# A nanobody against a Corynebacterium DUF3558 protein

The starting design was a nanobody that met its target, a DUF3558 family protein from Corynebacterium, with all three binding loops (CDRs) and part of its framework. All structures and binding effects described here were computed, and none was measured.

Target sequence: MGKRILSAIAAITTAALLSSCAPATSQAPETDTDVAATTQTELPPGFYLGEEFIEIGEFNPNKVELIDLCEEIPDEVLLEAGMINNGTGGIEGSESIICTLRAQEKTLSKGDFSLISDALTKQVFQDNDLIIEPRLTKTVPGSFFYAFPSDNASCFIATETSQGLISVVYDNPFTGAPQEDLCHPALKALESIYFQLRGK

Starting nanobody: QVQLQESGGGLVQAGGSLRLSCAVSGITNYNWMAYWYRQAPGKQRELVAIIRSRNPTSYADSAKGRFTISRDNTKNTVYLQMDNLKPEDTAVYYCNARVQVREYWGQGTQVTVSS

Here is the predicted structure of the unmutated complex.
């Protein structure tokens, strides 16, 4: 019976319309009881790992419990996201767990993915000038791209969660692909994982 | 401070073997990735092999079947076993380690393959 994180915040939205005007100005013949109320009762940004809801947002880096993402994400979710989990799980260190997966040959291009769980905040990447802004539309809340300056072979996308930072990296070191071409597979993989796990 | 030191280069005849080492000092965890690059005179530096915290390893086409990258986490050392060496493998070989948000490079070790 684990339901601690899920009980969060019924995000009441549509701020301008709902609170002050509804009582008086909406005498118009609208069915305001149904239409307006239904649009904003969804879960906060986040996804399920098993029965636990992992909320997207800032976290306390001193209270992170690292996740072996290759063990905790179902193999069918990883496969749908374009990743083949042939590994033995992540390598645990004091500061991160990293696991590497092969990219499906038929998806985008040959390459490898890694899933990273660590306690680094977005601010650390900003302070080290690692954040990049490829011309790609991000759909996972709070996500950001990063890359290392001397590395033309990989692109990372990350989002902060209640359980720390989660990154997806795609690397394809032997093709000479431009950076944006490496960022697109990383983005699509993160999106696929996020939306699959959000639907449970 | 993280430092990388390559060793094991030298002169070898074609068909021979060498084992390069890259000792990584100044780190306290095992979640780091390592790369071997090489640069021949007058050529651009090229990636030869990658070893991640776990498998899989990856190799350039020119190295597949001849070179093997490995690591010993108790010594924080990465190796490149190079077999059936060819004159075209003559280059300075560099290791690179990525630890969290930083990259580190060694100074390189010369490999010369004579015909």

Numbering runs sequentially along each chain and follows no antibody scheme. In CDR1, N31 lay against target I91 and I98 and hydrogen-bonded to target S96. In CDR2, R52 formed salt bridges with target D112 and D171. From CDR3, R98 paired with target D151, while V101 rested among target V124, F125 and L130. Framework residues L47 and A60 covered target F174.

Each design made one or more swaps in the parent sequence, meaning the best design up to that point.

## CDR2 and the tip of CDR3

Once R52N+P56L was adopted, the binder was predicted to hold the target far more loosely. R52 had engaged target D112 and D171, and P56 had touched target T100, but the variant could not be placed reliably enough to read new contacts. A short, neutral asparagine cannot replace an arginine between carboxylates, which is a plausible cause, although the leucine may have contributed.

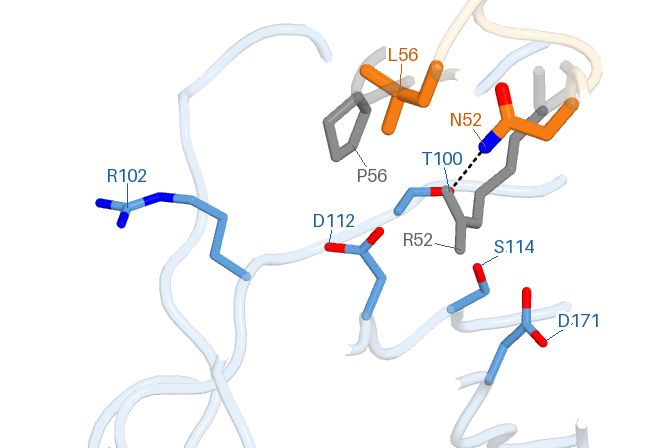
R52N+P56L near target T100, D112 and D171, with old side chains in gray, new ones in orange and target residues in blue. Throughout, dashed lines are the polar contacts of just the one model drawn; the text goes by what most predictions agree on, which may be fewer bonds.

In terms of predicted binding, R54Y+V101L was neither a gain nor a loss. Y54 gave up the arginine's hydrogen bond to the target T88 backbone, kept target I91 and reached target I98. L101 exchanged target V124 for L120 within the same hydrophobic patch. Binder N31 and E103 also lost some contact, so gains and losses may have cancelled.

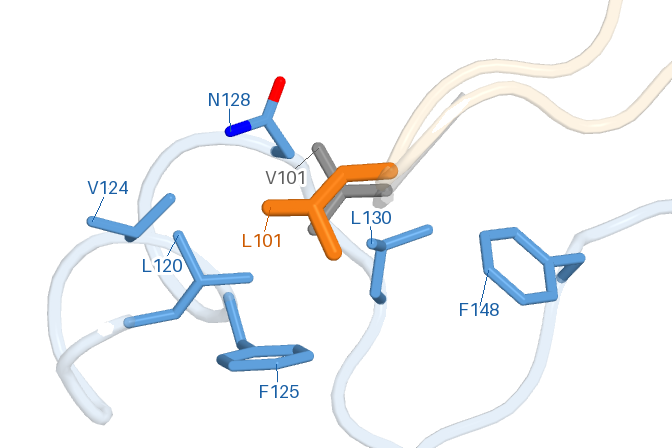
V101L beside target L120, V124, F125 and L130.

## Around the target's T88–E95 loop

The binder bearing V99Y was predicted to perform like the parent sequence. The valine, in CDR3, had made no lasting contact, whereas the tyrosine hydrogen-bonded to target E95. Such a bond may earn little when water can satisfy both partners equally well.

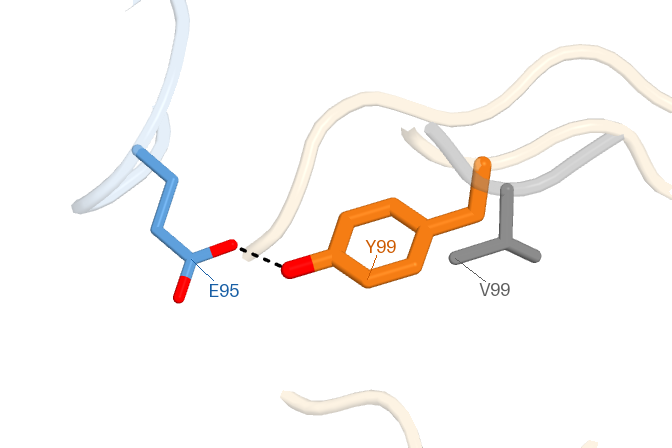
V99Y and target E95.

As a result of R54K, modelled affinity was neither gained nor lost. Lysine preserved the positive charge, the contact with target I91 and the bond to the target T88 backbone, and it also reached the backbone of G89. One long, basic side chain apparently stood in for the other.

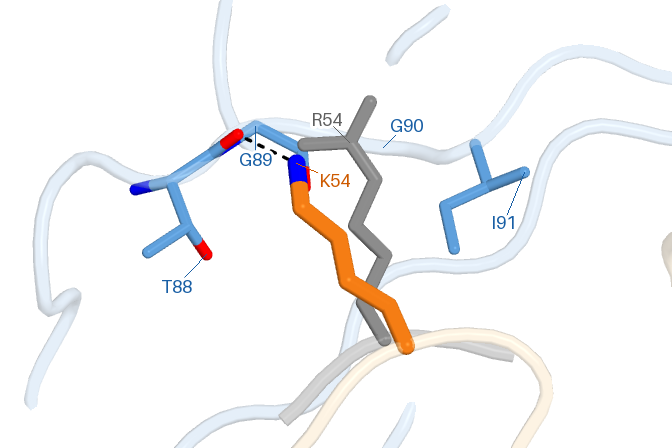
R54K beside target T88, G89 and I91.

With Q100V in place, the binder was expected to bind as before. The glutamine's hydrogen bond to target E95 gave way to a nonpolar contact with target L120, apparently an even trade.

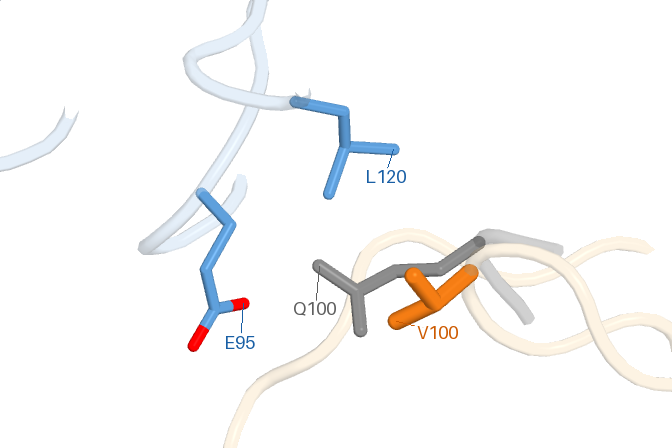
Q100V with target E95 and L120.

For predicted binding, N29D+V99Y was an improvement, and this design became the parent sequence. N29 in CDR1 had only grazed target S94 and E95. D29 settled against target G93 and hydrogen-bonded to both the backbone and side chain of S94, despite the nearby negative charge of E95. Y99 again bonded to target E95. Since V99Y alone had made no difference, the gain probably came from the aspartate, a strong hydrogen-bond acceptor, perhaps with help from the tyrosine.

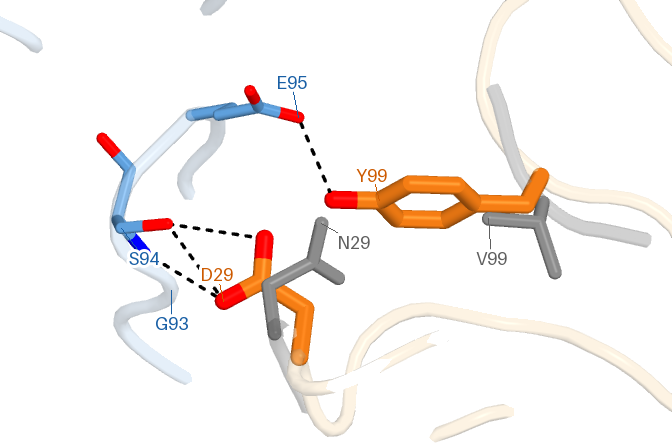
N29D+V99Y near target G93, S94 and E95.

## CDR2 along the target's strands

The design carrying P56S outperformed the parent sequence in the predictions and replaced it. Proline had by now been leaning on target D112, to which it could donate no hydrogen bond. Serine supplied one and also touched target T100. Binder R52 drew closer to target D171, and binder S53 to target I91 and I98, although binder R102 lost a bond to target N128. The hydroxyl and a freer backbone may both have helped seat the loop.

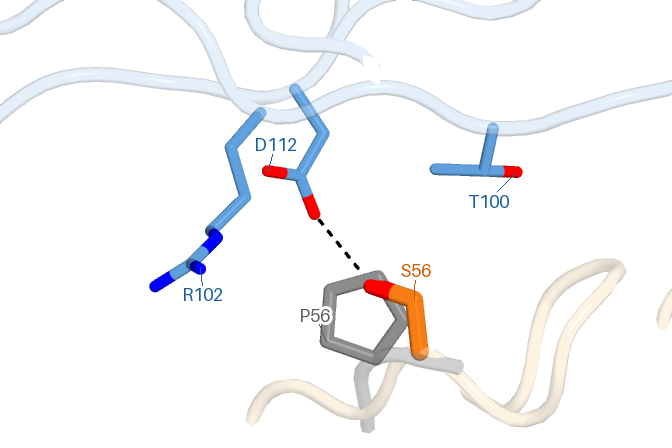
P56S near target T100, R102 and D112.

With R54K+Y59G, much of the predicted affinity was lost. In this parent sequence R54 had lain among target C70, G87, G89 and I91, bonding to N85 and the backbones of G89 and T100. K54 kept no stable contact, and binder S53 lost part of its hold on target I98 and T100. Position 59 only skimmed target F174 in either form. Because R54K had been harmless earlier, glycine may have loosened the support for CDR2, or the reseated loop may have suited lysine less well.

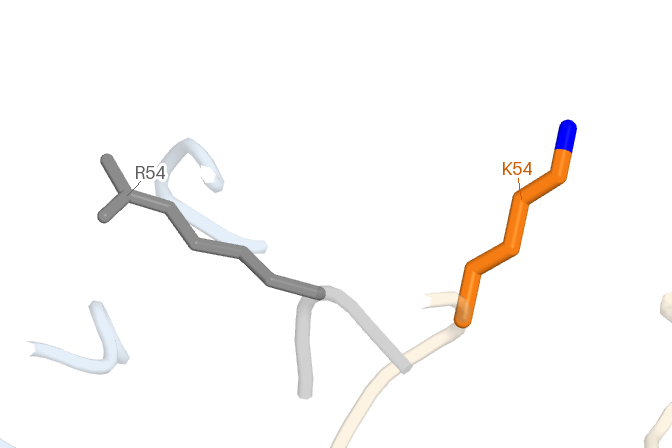
R54K, with the old binder laid onto the new pose and no target residue near enough to draw.

Once M33W+S53P was adopted, the binder was predicted to bind more tightly, and both swaps were carried forward. M33 in CDR1 had made no consistent contact, while the broad ring of W33 reached target I98 and I116. P53 lacked the serine's hydroxyl but retained contact with target I98 and a backbone hydrogen bond to target T100. Binder N31 gained a bond to the target I91 backbone, while D29, R54 and S56 each shed a contact. Covering nonpolar surface and stiffening CDR2 were both plausible benefits, and this design could not separate them.

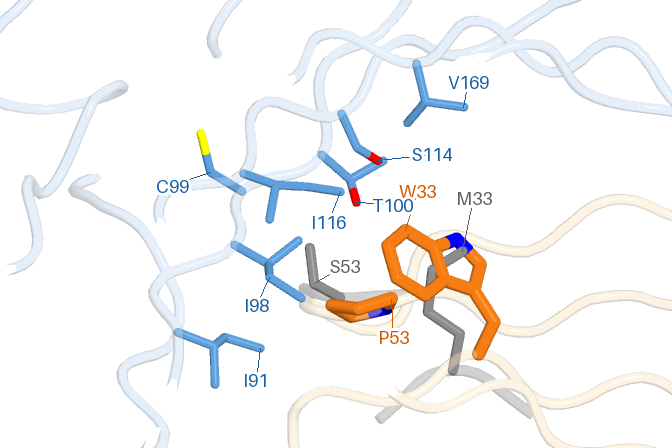
M33W+S53P near target I98, T100 and I116.

In terms of computed binding, R52W+P53V was a large step backward. W52 still touched and hydrogen-bonded to target D171, but the salt bridges to D112 and D171 were gone. V53 met target I91 and lost the proline's contacts with target I98 and T100. Both designs that removed R52 thus fared badly, suggesting that the acidic pair needed a positive partner, although each carried a second swap.

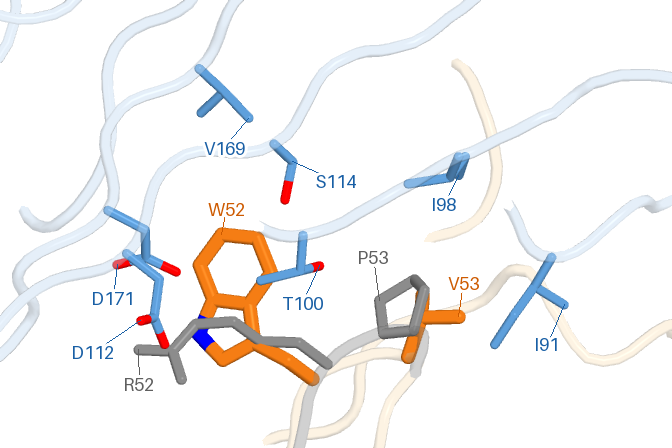
R52W+P53V near target I91, I98, T100, D112 and D171.

The binder bearing R54L+Y99F was predicted to match the parent sequence. L54 lay against target C99 and T100, giving up the arginine's contact with target I91 and bond to the G89 backbone. F99 rested on target E95, which Y99 had by then only brushed. Neither the charge at binder position 54 nor the hydroxyl at 99 appeared essential.

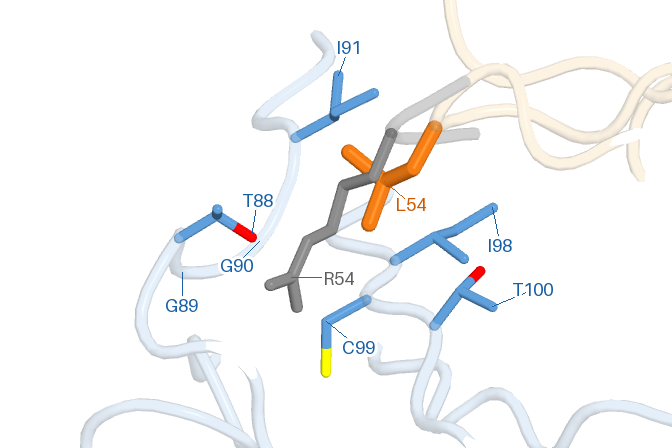
R54L near target G89, I91, C99 and T100.

As a result of S56N+Y59R, expected affinity stayed level. N56 touched target T100 but lacked the serine's bond to target D112, while binder R54 regained its bond to target N85. R59 remained as marginal to target F174 as the tyrosine had been. The serine's bond was apparently replaceable, so the earlier benefit of P56S may have owed something to removing proline.

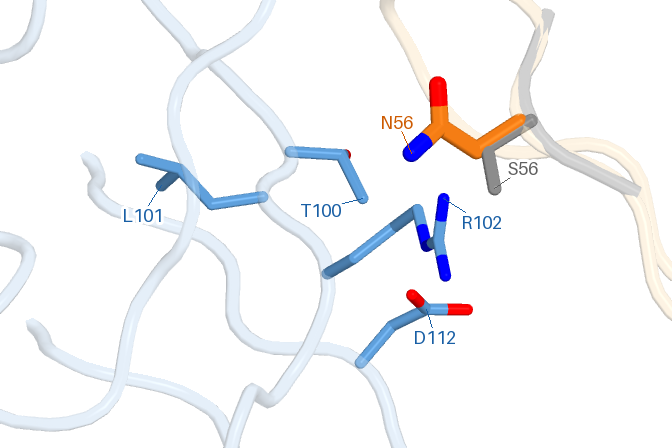
S56N near target T100, R102 and D112.

## CDR3 and the neighbouring surface

With Q100Y+E103F in place, the binder was predicted to bind far more weakly. Q100 had been touching target L120, and Y100 added target E95 and S96, including a bond to the E95 backbone. F103 lay against target F148, S150 and D151 but forfeited the glutamate's hydrogen bond to S150. Binder V101 also left target N128. The added contacts did not explain the drop, though the bulky rings may have displaced CDR3 or shielded polar groups from water.

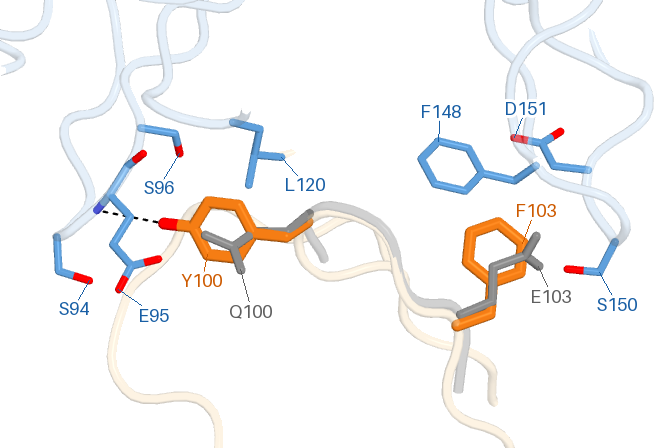
Q100Y+E103F near target E95, S96, L120, F148, S150 and D151.

For modelled binding, R98Q was neither an advance nor a setback. Binder R98 had touched target F148 and F156 and formed a salt bridge with D151. Glutamine kept F148 and offered D151 a neutral hydrogen bond, suggesting that this charge pair contributed little overall.

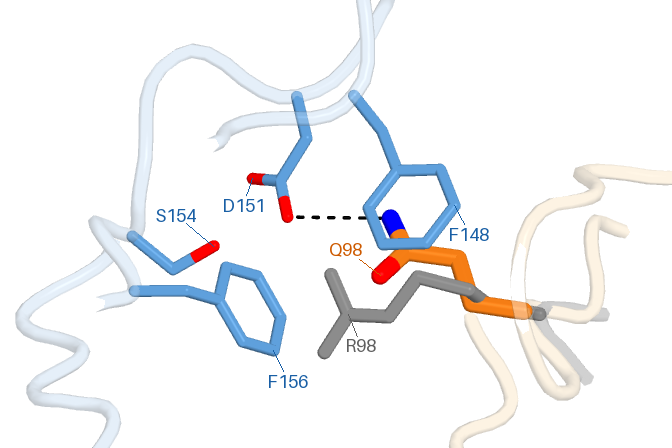
R98Q near target F148, D151 and F156.

The design carrying P53T performed like the parent sequence in the predictions. Threonine kept contact with target I98, added target I91 and hydrogen-bonded to both the backbone and side chain of target T100. Meanwhile, binder W33 shifted from target I98 and I116 toward S114. The new bonds may have offset that shift, and proline was evidently not the only workable residue here.

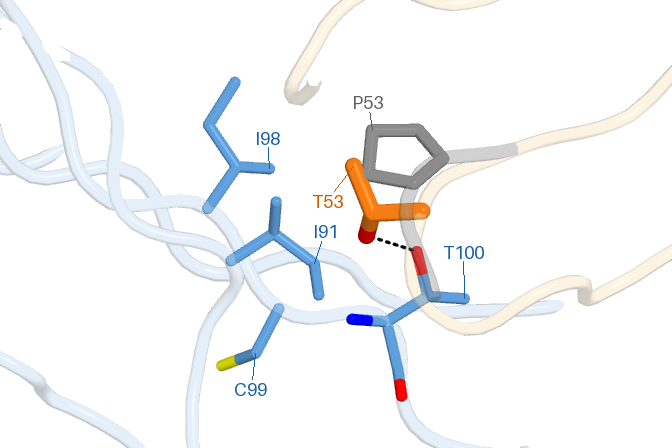
P53T near target I91, I98 and T100.

As a result of R98I+Q100L, predicted affinity was gained, and this design became the parent sequence. Binder I98 gave up the salt bridge and the contact with target F156, but lay against target F148 and D151. L100 kept target L120 and extended to E95. Elsewhere, binder W33 reached target S114 and binder E103 left target F148. Aliphatic side chains may have been cheaper to bury here than polar ones. Neither swap was tested alone, and the earlier R98Q and Q100V had each been neutral.

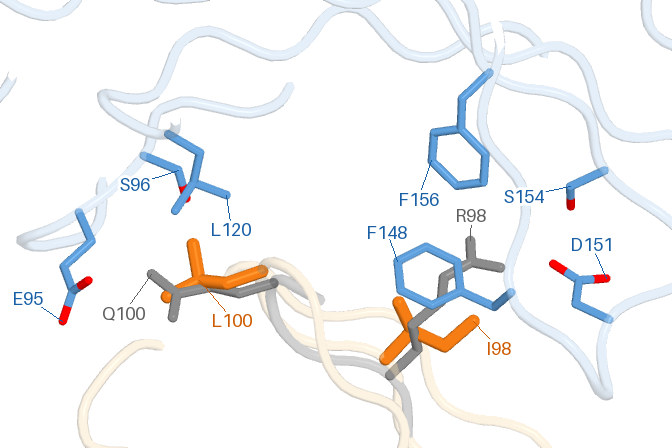
R98I+Q100L near target E95, L120, F148 and D151.

Once Y35E+S58Y was adopted, the binder was predicted to hold the target much more loosely. Y35 had only grazed target D151, and E35 placed a negative charge beside it. Y58 kept the serine's contact with target F174, added P173 and hydrogen-bonded to D112. However, binder W33 slipped from target I98 and I116, and binder R52 from target T100. Charge repulsion and crowding by the new ring could each have outweighed the added contacts.

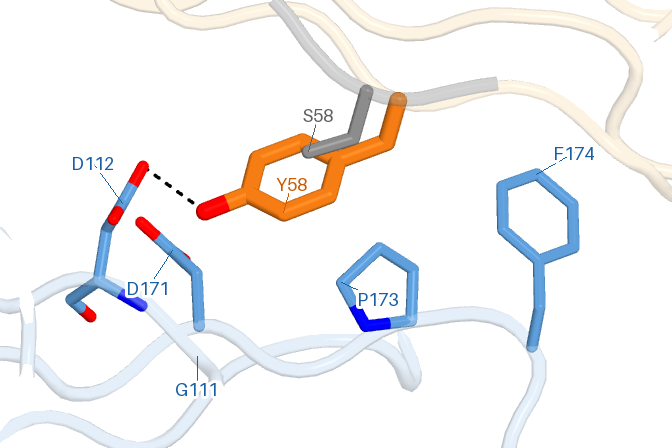
S58Y near target D112, P173 and F174.

## The assembled interface

The best design overall combined N29D+M33W+S53P+P56S+R98I+V99Y+Q100L. It was predicted to bind far better than the starting nanobody, with a confidently modelled interface.

Final nanobody: QVQLQESGGGLVQAGGSLRLSCAVSGITDYNWWAYWYRQAPGKQRELVAIIRPRNSTSYADSAKGRFTISRDNTKNTVYLQMDNLKPEDTAVYYCNAIYLVREYWGQGTQVTVSS

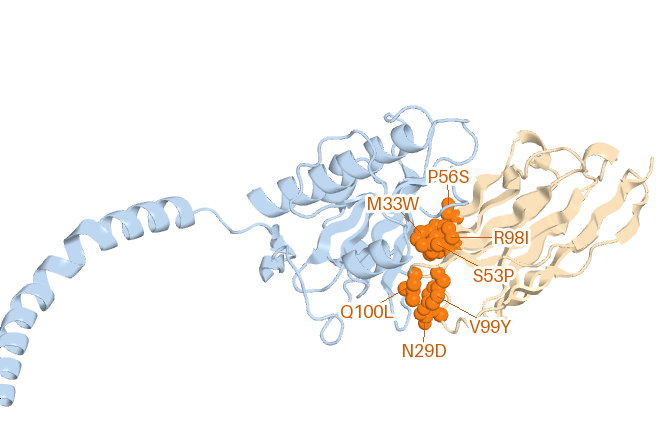
The whole final complex, with the target in pale blue, the binder in pale orange and side chains that differ from the start as orange spheres.

The predictions favored arginine at binder position 52, facing target D112 and D171, with a small polar residue such as serine at 56. In CDR1 they favored aspartate at 29 for target S94, the retained N31 for target S96, and tryptophan at 33 over target I98, I116 and V169. Proline or threonine served at binder position 53, whereas 54 and 99 accepted varied side chains.

In CDR3, the favored arrangement was aliphatic: binder I98 against target F148, L100 against target L120, and V101 against target V124, F125 and L130. Binder E103 supplied a hydrogen bond to target S150, and framework L47 and A60 covered target F174.

The predictions disfavored designs that removed R52, put glycine at 59, placed aromatic rings at both 100 and 103, or combined an acid beside target D151 with tyrosine at 58. Each of these warnings came from paired swaps, so the share of any single residue remained uncertain.